# Mutations in an antibody Fv modelled against a MIP18 family-like protein

The target is a MIP18 family-like domain-containing protein from the TACK group.

Target sequence: MVDKEQVMSELAKVVDPEIGIPITEMNLVDEIDINKNSEVTVKYHLTMPFCPPVFALAIGQDIRRRVSSLEGVTKVTAILSNHQMADEINKRINSS

Starting Fv, numbered sequentially along each chain: VH: DVQLQESGPGLVKPSQSLSLTCSVTGYSITSNQALNWIRQFPGNKLEWMGYILANGNLYYNPSLKNRVSITRDTSKNQFFLKLNSVTAEDTARYYCTRQTGHVPYWGQGTLVTVSA VL: DIVMTQSQKFMSTSVGDRVSITCKASQNVGNYLAWYQQKPGQSPKLLIYSASTRNTGVPDRFTGSGSGTDFTLTINNMKSEDLADYFCQQSALDSWTFGAGTKLELK

Predicted structure:
Amino acid sequence: MVDKEQVMSELAKVVDPEIGIPITEMNLVDEIDINKNSEVTVKYHLTMPFCPPVFALAIGQDIRRRVSSLEGVTKVTAILSNHQMADEINKRINSS
Amino acid sequence: DVQLQESGPGLVKPSQSLSLTCSVTGYSITSNQALNWIRQFPGNKLEWMGYILANGNLYYNPSLKNRVSITRDTSKNQFFLKLNSVTAEDTARYYCTRQTGHVPYWGQGTLVTVSA
Amino acid sequence: DIVMTQSQKFMSTSVGDRVSITCKASQNVGNYLAWYQQKPGQSPKLLIYSASTRNTGVPDRFTGSGSGTDFTLTINNMKSEDLADYFCQQSALDSWTFGAGTKLELK
């Protein structure tokens, strides 16, 4: 079963494309939830709620891609909070 | 002073590939930004073609159906557009742009004509 | 794909007039809406970003308003130098789209 340390290790490879620093070093990861079915939910935010959506999307997609590569993970949901377009971005990130 | 300059062949035959270069001066293309290609057709319609981010992530306009590719050479501070299988409908002025935050900087554009 | 509709292709106006150019998005784009001005032979010039924020150097007679799906660019006290094409553009997601443009012409 995947654990939070394995997920956090993958998240340390996710770089904010606007800032150039790993999102874990920027304290942008708010929550990692792993249920009994090995479904992973990662909640994150950005430094500003008005950041261009292109960068918010890129981070969420990279989270899903990298965490999905972990053996045993069945589903990854990335949830952006405190962004003007959070609902639409979350729908786009998690629709495939 | 930041400048973007498009270059490449002005004439391309149908079914061939269109290849353009954007040369950037005064700013590093590895800095945190989105680097875009946008084209403007006869009749002035604008179409965003795609962008590449500082981390190398790529996003393309779905209407171009994988005909488009964007690459870069960070050692030369250049990024590139390739558009495959061109037709006369791809005749346009092609711009490269750089976006930091909410404000884009536009090149002057280069006209590409697709004609036999 | 988010369709941006500028319903008027041409608008006739006079110097000194108040002119309003509209743009409608096919779905919610929040305030991620930009307005560009383009004169013949020139690259598009950013006027307004984030729906209502004027870019540096843009005269205060240009104002942007709206959010969500309905947006307006207003030119107060129209000047001859404002005769141009005007485009809206959304950047709400990872696929950017432009309106077809509105050309301002003298009466």
């Amino acid at each position: 079963m995947v654990d939070k340390e394995q997920v956090m290790s993958e998240l340390a490879k996710v770089v904010d494309p606007e800032i150039g620093i790993p999102i874990t070093e920027m304290n942008l990861v708010d929550e990692i939830d792993i249920n009994k079915n090995s479904e992973v939910t990662v909640k994150y935010h950005l430094t500003m709620p008005f950041c261009p959506p292109v960068f918010a999307l890129a981070i969420g997609q990279d989270i899903r891609r990298r965490v999905s590569s972990l053996e045993g993970v069945t589903k990854v949901t990335a949830i952006l909070s405190n962004h003007q377009m959070a609902d639409e971005i979350n729908k786009r990130i998690n629709s495939s | 002073d930041v400048q973007l300059q498009e270059s490449g062949p002005g004439l391309v035959k149908p079914s061939q590939s269109l290849s353009l270069t954007c040369s950037v001066t005064g700013y590093s293309i590895t800095s945190n930004q989105a680097l875009n290609w946008i084209r403007q057709f006869p009749g002035n319609k604008l179409e965003w073609m795609g962008y590449i981010l500082a981390n190398g992530n790529l996003y393309y306009n779905p209407s171009l159906k994988n005909r488009v590719s964007i690459t870069r050479d960070t050692s030369k501070n250049q990024f590139f557009l390739k558009l495959n299988s061109v037709t006369a409908e791809d005749t346009a002025r092609y711009y490269c742009t750089r976006q930091t935050g909410h404000v884009p900087y536009w090149g002057q554009g280069t006209l590409v004509t697709v004609s036999a | 794909d988010i369709v941006m509709t500028q319903s008027q292709k041409f608008m006739s106006t006079s110097v000194g007039d108040r002119v309003s150019i509209t743009c409608k998005a096919s779905q919610n784009v929040g305030n991620y809406l930009a307005w560009y001005q383009q004169k013949p032979g020139q690259s598009p010039k950013l006027l307004i970003y984030s729906a209502s924020t004027r870019n540096t150097g843009v005269p205060d007679r240009f104002t942007g308003s709206g959010s969500g799906t309905d947006f307006t660019l207003t030119i107060n006290n129209m000047k001859s130098e404002d005769l141009a094409d005007y485009f809206c553009q959304q950047s709400a997601l990872d696929s950017w789209t432009f309106g077809a443009g509105t050309k301002l012409e003298l009466k």

All structures and effects on binding reported here are computed, not measured.

Round 1. Light Asp94Tyr replaces a CDR-L3 residue that rests against target Leu57 and forms a salt bridge with Arg92, both in helices. The change seems to hurt predicted binding, and the mutant cannot be placed reliably on the target. Loss of the charge pair is a plausible cause, as is the added bulk.

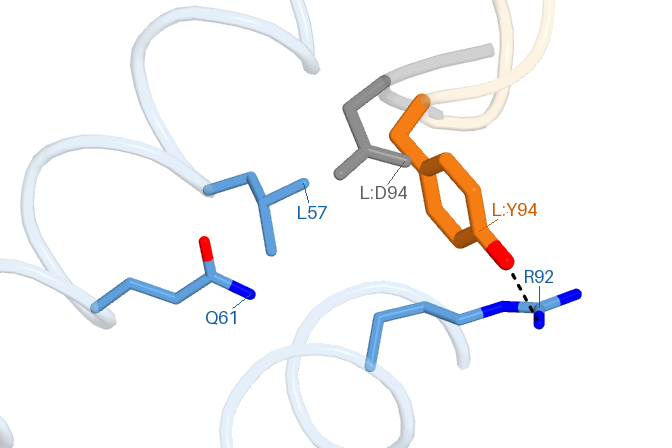
Light Asp94Tyr near target Leu57, Gln61 and Arg92, with the old side chain gray, the new one orange and target residues blue. Only one of the repeated predictions is pictured each time, with dashes for its possible hydrogen bonds; a bond that most other predictions lack is treated as absent in the text.

Round 2. Heavy Leu53Lys alters a CDR-H2 residue lying against target Pro17 and Phe55. With the parent sequence as the baseline, it lowers predicted affinity. No dependable binding arrangement emerges, possibly because this nonpolar patch offers nothing to offset burying a charge.

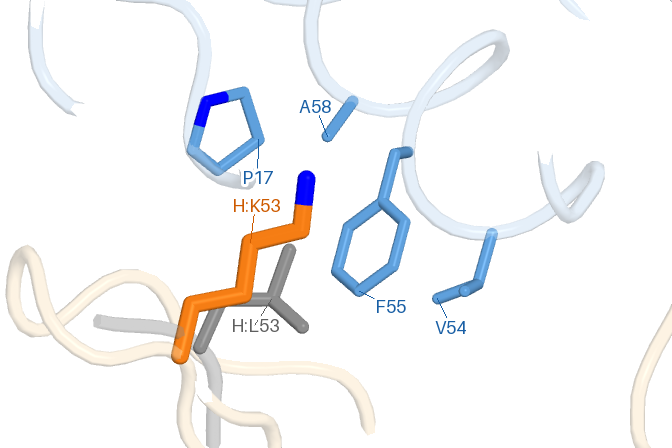
Heavy Leu53Lys, overlaid on the earlier design's pose, with target Pro17, Val54, Phe55 and Ala58.

Round 3. Heavy Asn32Phe changes a CDR-H1 residue that touches the target's Pro17–Ile19 loop and hydrogen-bonds to the Glu18 backbone. Predicted binding is about preserved, and the parent sequence stays. Phe32 makes no lasting contact, which suggests that the asparagine's interactions are dispensable in this background.

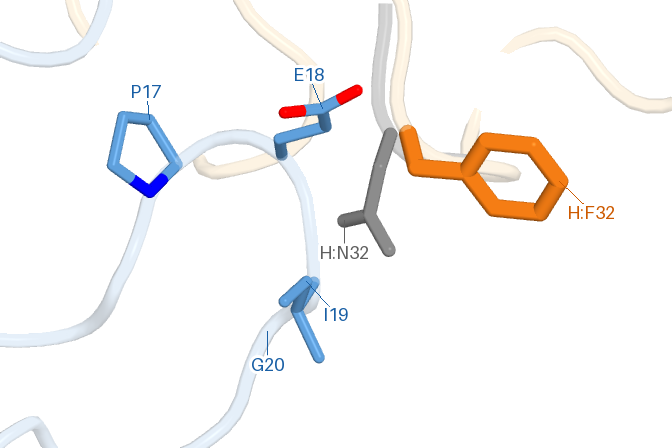
Heavy Asn32Phe beside target Pro17, Glu18, Ile19 and Gly20.

Round 4. Light Asn31Arg, in CDR-L1, replaces a residue that hydrogen-bonds to target Gln84 through its backbone and side chain. The change seems to do little to predicted binding and is not kept. Arg31 retains the backbone bond and lies against target Phe50 and Gln84, perhaps making up for the lost side-chain bond.

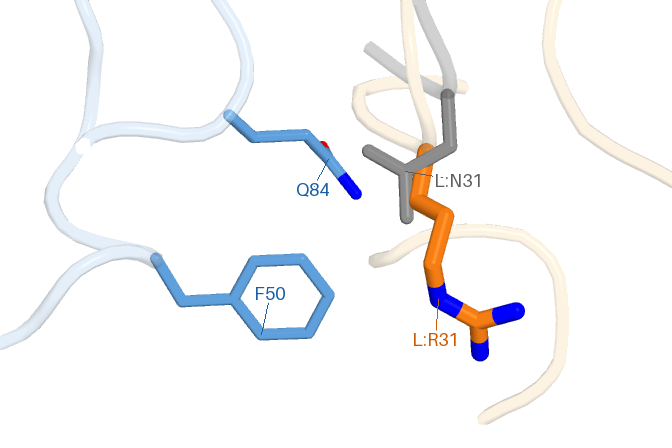
Light Asn31Arg with target Phe50 and Gln84.

Round 5. Light Tyr32Ala truncates a CDR-L1 residue that contacts target Pro53, His83, Gln84 and Met85 and hydrogen-bonds to His83 and the backbone of Phe50 and Cys51. Relative to the parent sequence, computed affinity falls. The mutant's placement is uncertain, consistent with the removal of an anchor that spans two target loops.

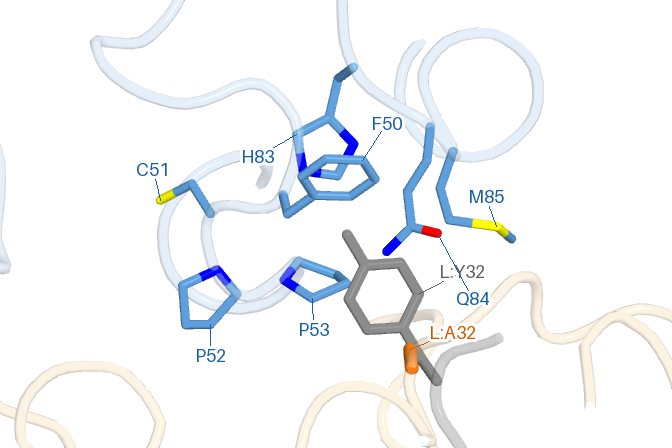
Light Tyr32Ala amid target Phe50 to Pro53 and His83 to Met85.

Round 6. Heavy His102Phe alters a CDR-H3 residue that hydrogen-bonds to the backbone of target Phe50 and leans on Pro52. Modelled binding is roughly unchanged, and the mutation is set aside. Phe102 keeps only the Pro52 contact, so a ring against the proline may matter more than the hydrogen bond.

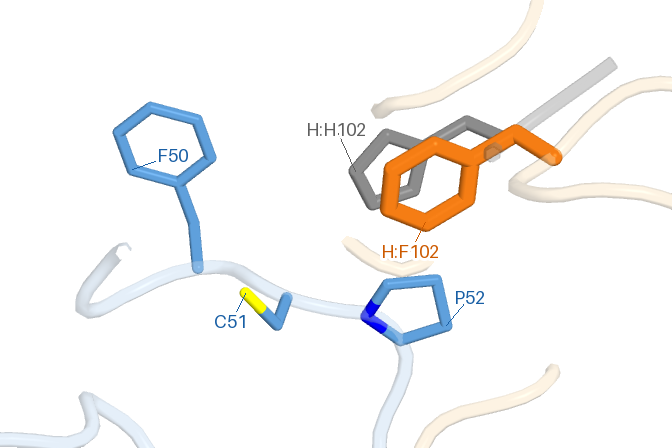
Heavy His102Phe with target Phe50, Cys51 and Pro52.

Round 7. Light Asn31Thr changes the asparagine that hydrogen-bonds to target Gln84. The change seems to help predicted binding and enters the parent sequence. Thr31 keeps the backbone and side-chain bonds and also nestles against Gln84, a combination that neither asparagine nor arginine offers and that may explain the gain. Heavy Leu53 picks up target Val54 and light Leu93 leaves target Leu57, but these shifts also occur with arginine.

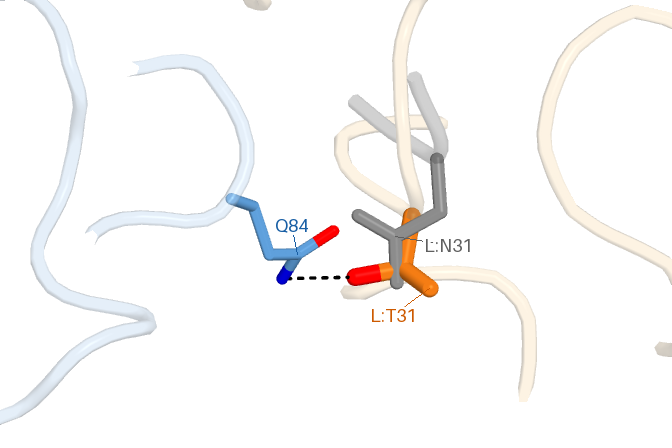
Light Asn31Thr beside target Gln84.

Round 8. Heavy Tyr51Phe removes the hydroxyl from a CDR-H2 ring that sits against target Val54. With the parent sequence as the baseline, it raises predicted affinity and is carried forward. Phe51 still meets Val54, while heavy Leu53 gains contact with target Pro17 and Phe55, and heavy Tyr59 with Val54. Without the polar group, the loop may settle more closely onto this hydrophobic surface.

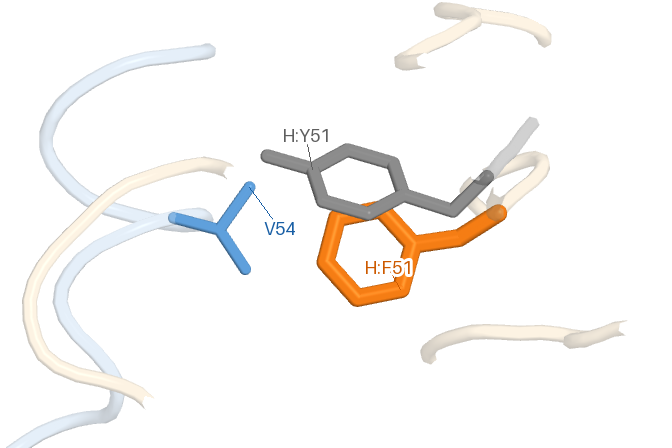
Heavy Tyr51Phe beside target Val54.

Round 9. Light Tyr32His puts a smaller ring in place of the tyrosine that bridges the target's Phe50 and His83 loops. Predicted binding is diminished. His32 touches target Phe50, Pro53 and Met85 and hydrogen-bonds to Gln84, but loses the bonds to Phe50, Cys51 and His83. It is probably too short to reach where the tyrosine hydroxyl does.

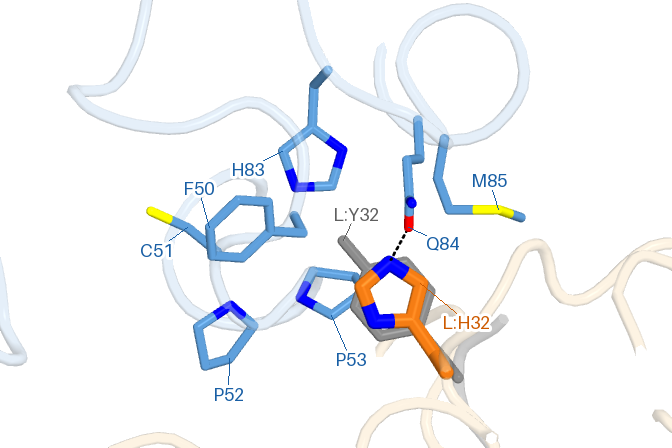
Light Tyr32His amid target Phe50 to Pro53 and His83 to Met85.

Round 10. Heavy Tyr59Val/light Leu93Ala shortens two side chains. Tyr59, in CDR-H2, covers target Val54 and Ala58 and hydrogen-bonds to Gln61, while Leu93, in CDR-L3, touches target Ile89. The pair seems to hurt predicted binding severely. Val59 reaches only Val54, Ala93 has no stable partner, and light Tyr32 loses its bond to target Phe50. New heavy-chain contacts with target Pro17 and Phe55 apparently do not compensate. Neither mutation is tested alone, so their shares of the loss are unknown.

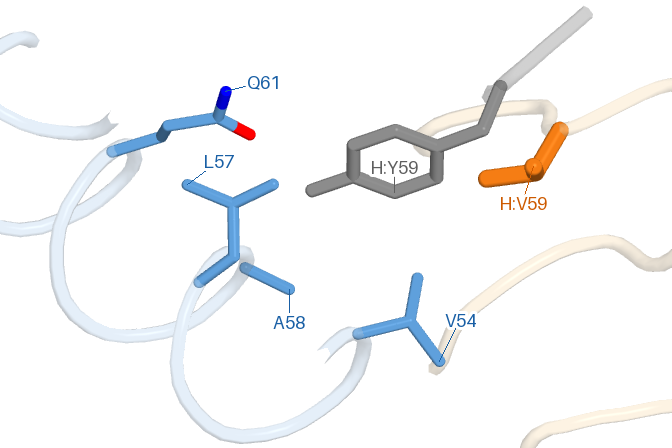
Heavy Tyr59Val with target Val54, Leu57, Ala58 and Gln61.

Round 11. Light Tyr32Asp substitutes a short, acidic side chain for the ring that contacts target Phe50, Pro53 and His83 to Met85. Against the parent sequence, it sharply lowers computed affinity. Asp32 only touches target Pro53 and hydrogen-bonds to Gln84, and light Thr31 no longer nestles against Gln84. The site likely suffers from both the missing ring and a charge among largely nonpolar neighbours.

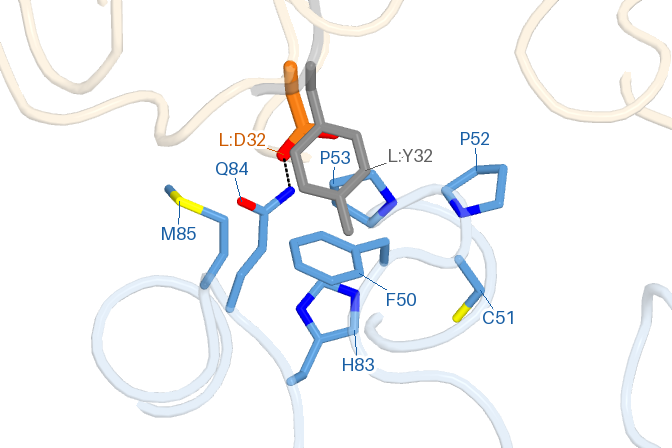
Light Tyr32Asp amid target Phe50 to Pro53 and His83 to Met85.

Round 12. Light Ala92Tyr enlarges a CDR-L3 residue that only grazes target Pro53 and Met85. Modelled binding is diminished. Tyr92 lies against target Met85 and Glu88, but light Thr31 loses its backbone bond and close fit to Gln84, and light Leu93 trades target Ile89 for Pro53. The ring appears to displace useful neighbouring contacts.

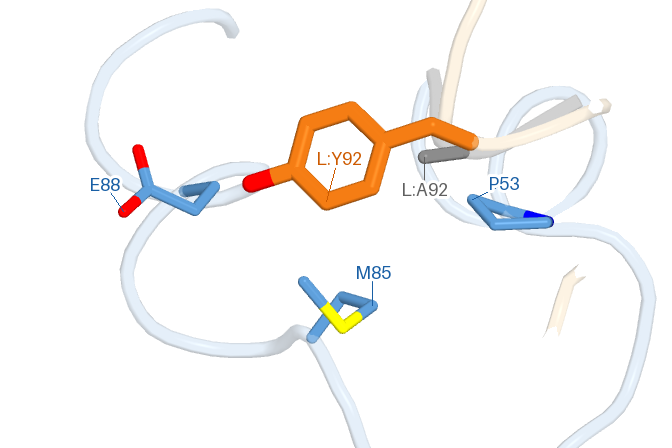
Light Ala92Tyr with target Pro53, Met85 and Glu88.

Round 13. Heavy Gln33Gly/Pro104Val changes a CDR-H1 residue that rests on target Phe55 and a CDR-H3 residue with no persistent target contact. The pair seems to help predicted binding, and both mutations join the parent sequence. Gly33 forms a backbone-to-backbone hydrogen bond with target Pro17, heavy Ala34 now meets Phe55, and Val104 stays clear of the target. Glycine may let CDR-H1 approach more closely, but an indirect effect of Val104 could also account for the gain.

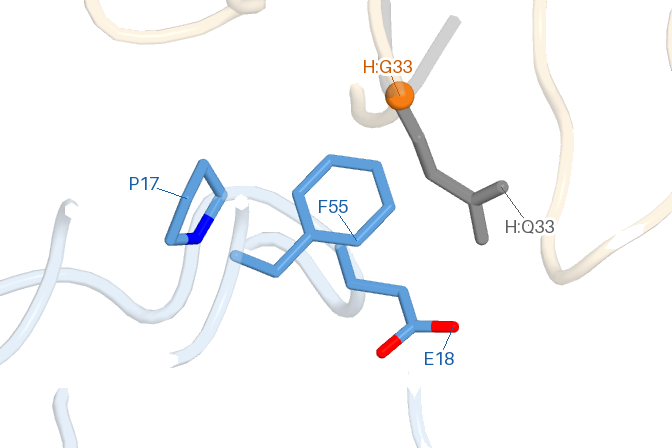
Heavy Gln33Gly with target Pro17, Glu18 and Phe55.

Round 14. Heavy Phe51Tyr restores the hydroxyl to a ring that now just brushes target Val54. With the parent sequence as the baseline, it greatly lowers predicted affinity. Tyr51 contacts Val54, but heavy Tyr59 loses that residue, and heavy Asn55 and Asn57 lose their hydrogen bonds to target Asp62. As round 8 also suggests, the hydroxyl seems to disturb how the rest of CDR-H2 sits on the helix.

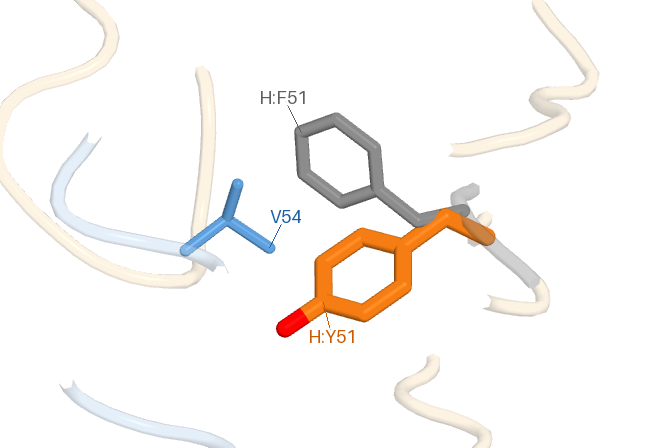
Heavy Phe51Tyr beside target Val54.

Round 15. Heavy Asn57Phe replaces a CDR-H2 residue that hydrogen-bonds to target Asp62. Predicted binding is greatly diminished. Phe57 lies against target Ala58, while heavy Asn55 also loses Asp62 and heavy Tyr59 loses Ala58 and Gln61. The ring cannot donate a hydrogen bond and probably crowds Tyr59, costs that new CDR-H3 contacts with target Glu18 and Phe50 do not appear to repay.

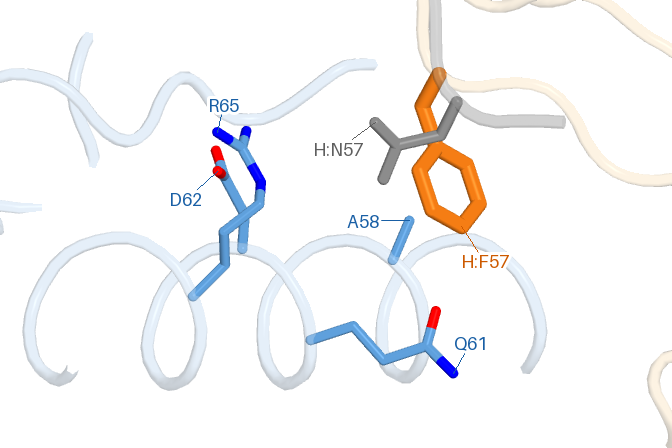
Heavy Asn57Phe with target Ala58, Gln61, Asp62 and Arg65.

Round 16. Heavy Ala54Ser/Asn57Phe alters a CDR-H2 alanine at the edge of target Pro17 together with the asparagine bonded to target Asp62. The pair seems to hurt predicted binding badly. Ser54 remains marginal to Pro17, Phe57 touches target Ala58 and Gln61, and heavy Asn55 and Tyr59 lose the same contacts as in round 15. Asn57Phe alone causes a large drop, so it is probably responsible, and serine offers no evident rescue.

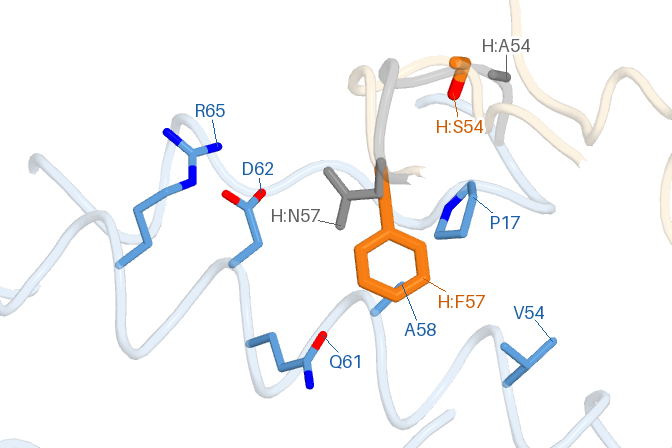
Heavy Ala54Ser/Asn57Phe with target Pro17, Val54, Ala58, Gln61, Asp62 and Arg65.

Round 17. Heavy Gly33Tyr adds a large side chain where the backbone hydrogen-bonds to target Pro17. Compared with the parent sequence, it lowers modelled affinity. Tyr33 hydrogen-bonds to target Glu18 and touches Glu18 and Phe55, but the Pro17 bond disappears and heavy Asn32 loses its hold on Glu18 and Ile19. The ring may keep CDR-H1 from lying close to this loop.

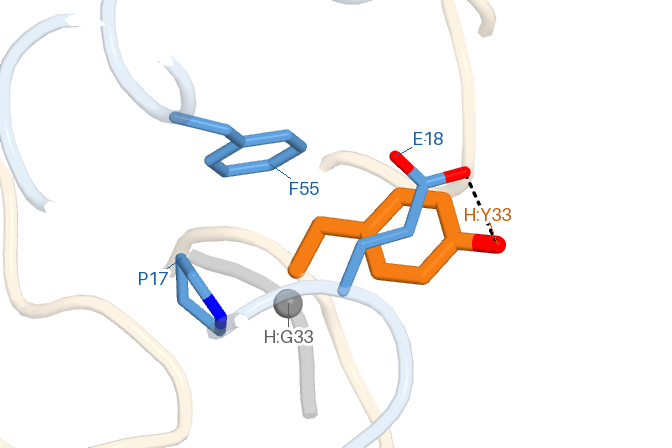
Heavy Gly33Tyr with target Pro17, Glu18 and Phe55.

Round 18. Light Gly30Leu changes a CDR-L1 residue that makes only glancing contact with target Gln84 and Met85. Predicted binding is diminished. Leu30 rests against both, and light Tyr32 gains a hydrogen bond to Gln84. However, light Thr31 loses its backbone bond to Gln84, and heavy Asn55 and Asn57 lose target Asp62. Losses in both chains suggest that the added bulk shifts the whole Fv.

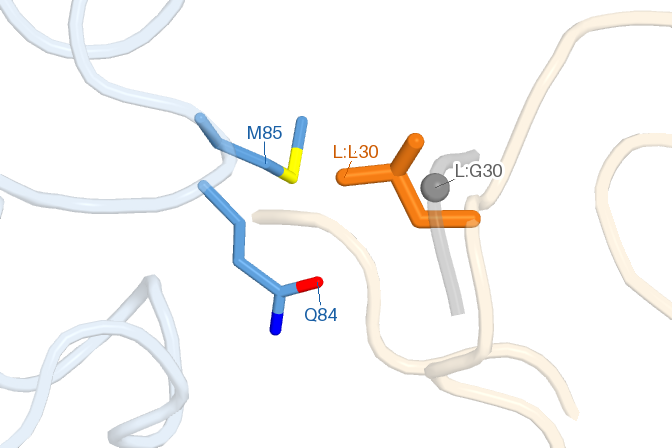
Light Gly30Leu with target Gln84 and Met85.

The best design carries heavy Gln33Gly/Tyr51Phe/Pro104Val and light Asn31Thr. It is predicted to bind far better than the starting Fv, and its modelled interface is of moderate confidence.

Final sequence: VH: DVQLQESGPGLVKPSQSLSLTCSVTGYSITSNGALNWIRQFPGNKLEWMGFILANGNLYYNPSLKNRVSITRDTSKNQFFLKLNSVTAEDTARYYCTRQTGHVVYWGQGTLVTVSA VL: DIVMTQSQKFMSTSVGDRVSITCKASQNVGTYLAWYQQKPGQSPKLLIYSASTRNTGVPDRFTGSGSGTDFTLTINNMKSEDLADYFCQQSALDSWTFGAGTKLELK

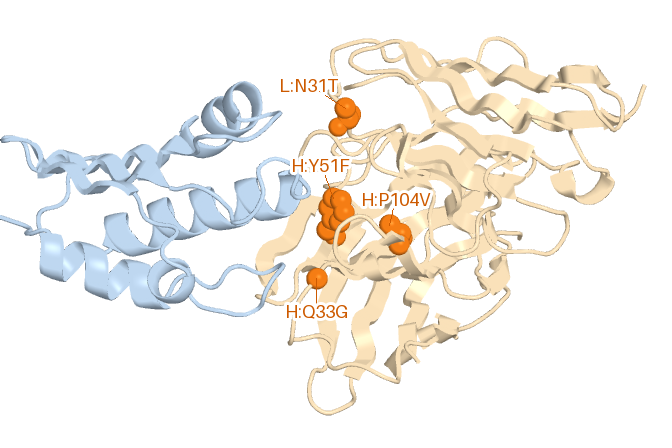
The final complex, with the target pale blue, the binder pale orange and side chains that differ from the start as orange spheres.

On the light chain, the predictions favor tyrosine at position 32, whose ring and hydroxyl link the target's Phe50–Cys51 and His83–Met85 loops; alanine, histidine and aspartate all fall short. They favor a compact, hydrogen-bonding threonine at light 31 against target Gln84, and aspartate at light 94 opposite target Arg92.

On the heavy chain, they favor nonpolar Leu53 and Phe51 by the target's Pro17, Val54 and Phe55 patch, with Asn55 and Asn57 hydrogen-bonding to target Asp62. Glycine at heavy 33 suits a backbone approach to target Pro17, although its benefit is seen only alongside heavy Val104. Heavy Tyr59 and light Leu93 are best retained, since shortening them together is costly. Heavy 32 and 102 each tolerate phenylalanine without gain.

The predictions disfavor lysine at heavy 53, a ring hydroxyl at heavy 51, and bulky side chains at heavy 33 and 57 or light 30 and 92. At those last four positions, a larger residue makes contacts of its own while its neighbours lose hydrogen bonds to the target.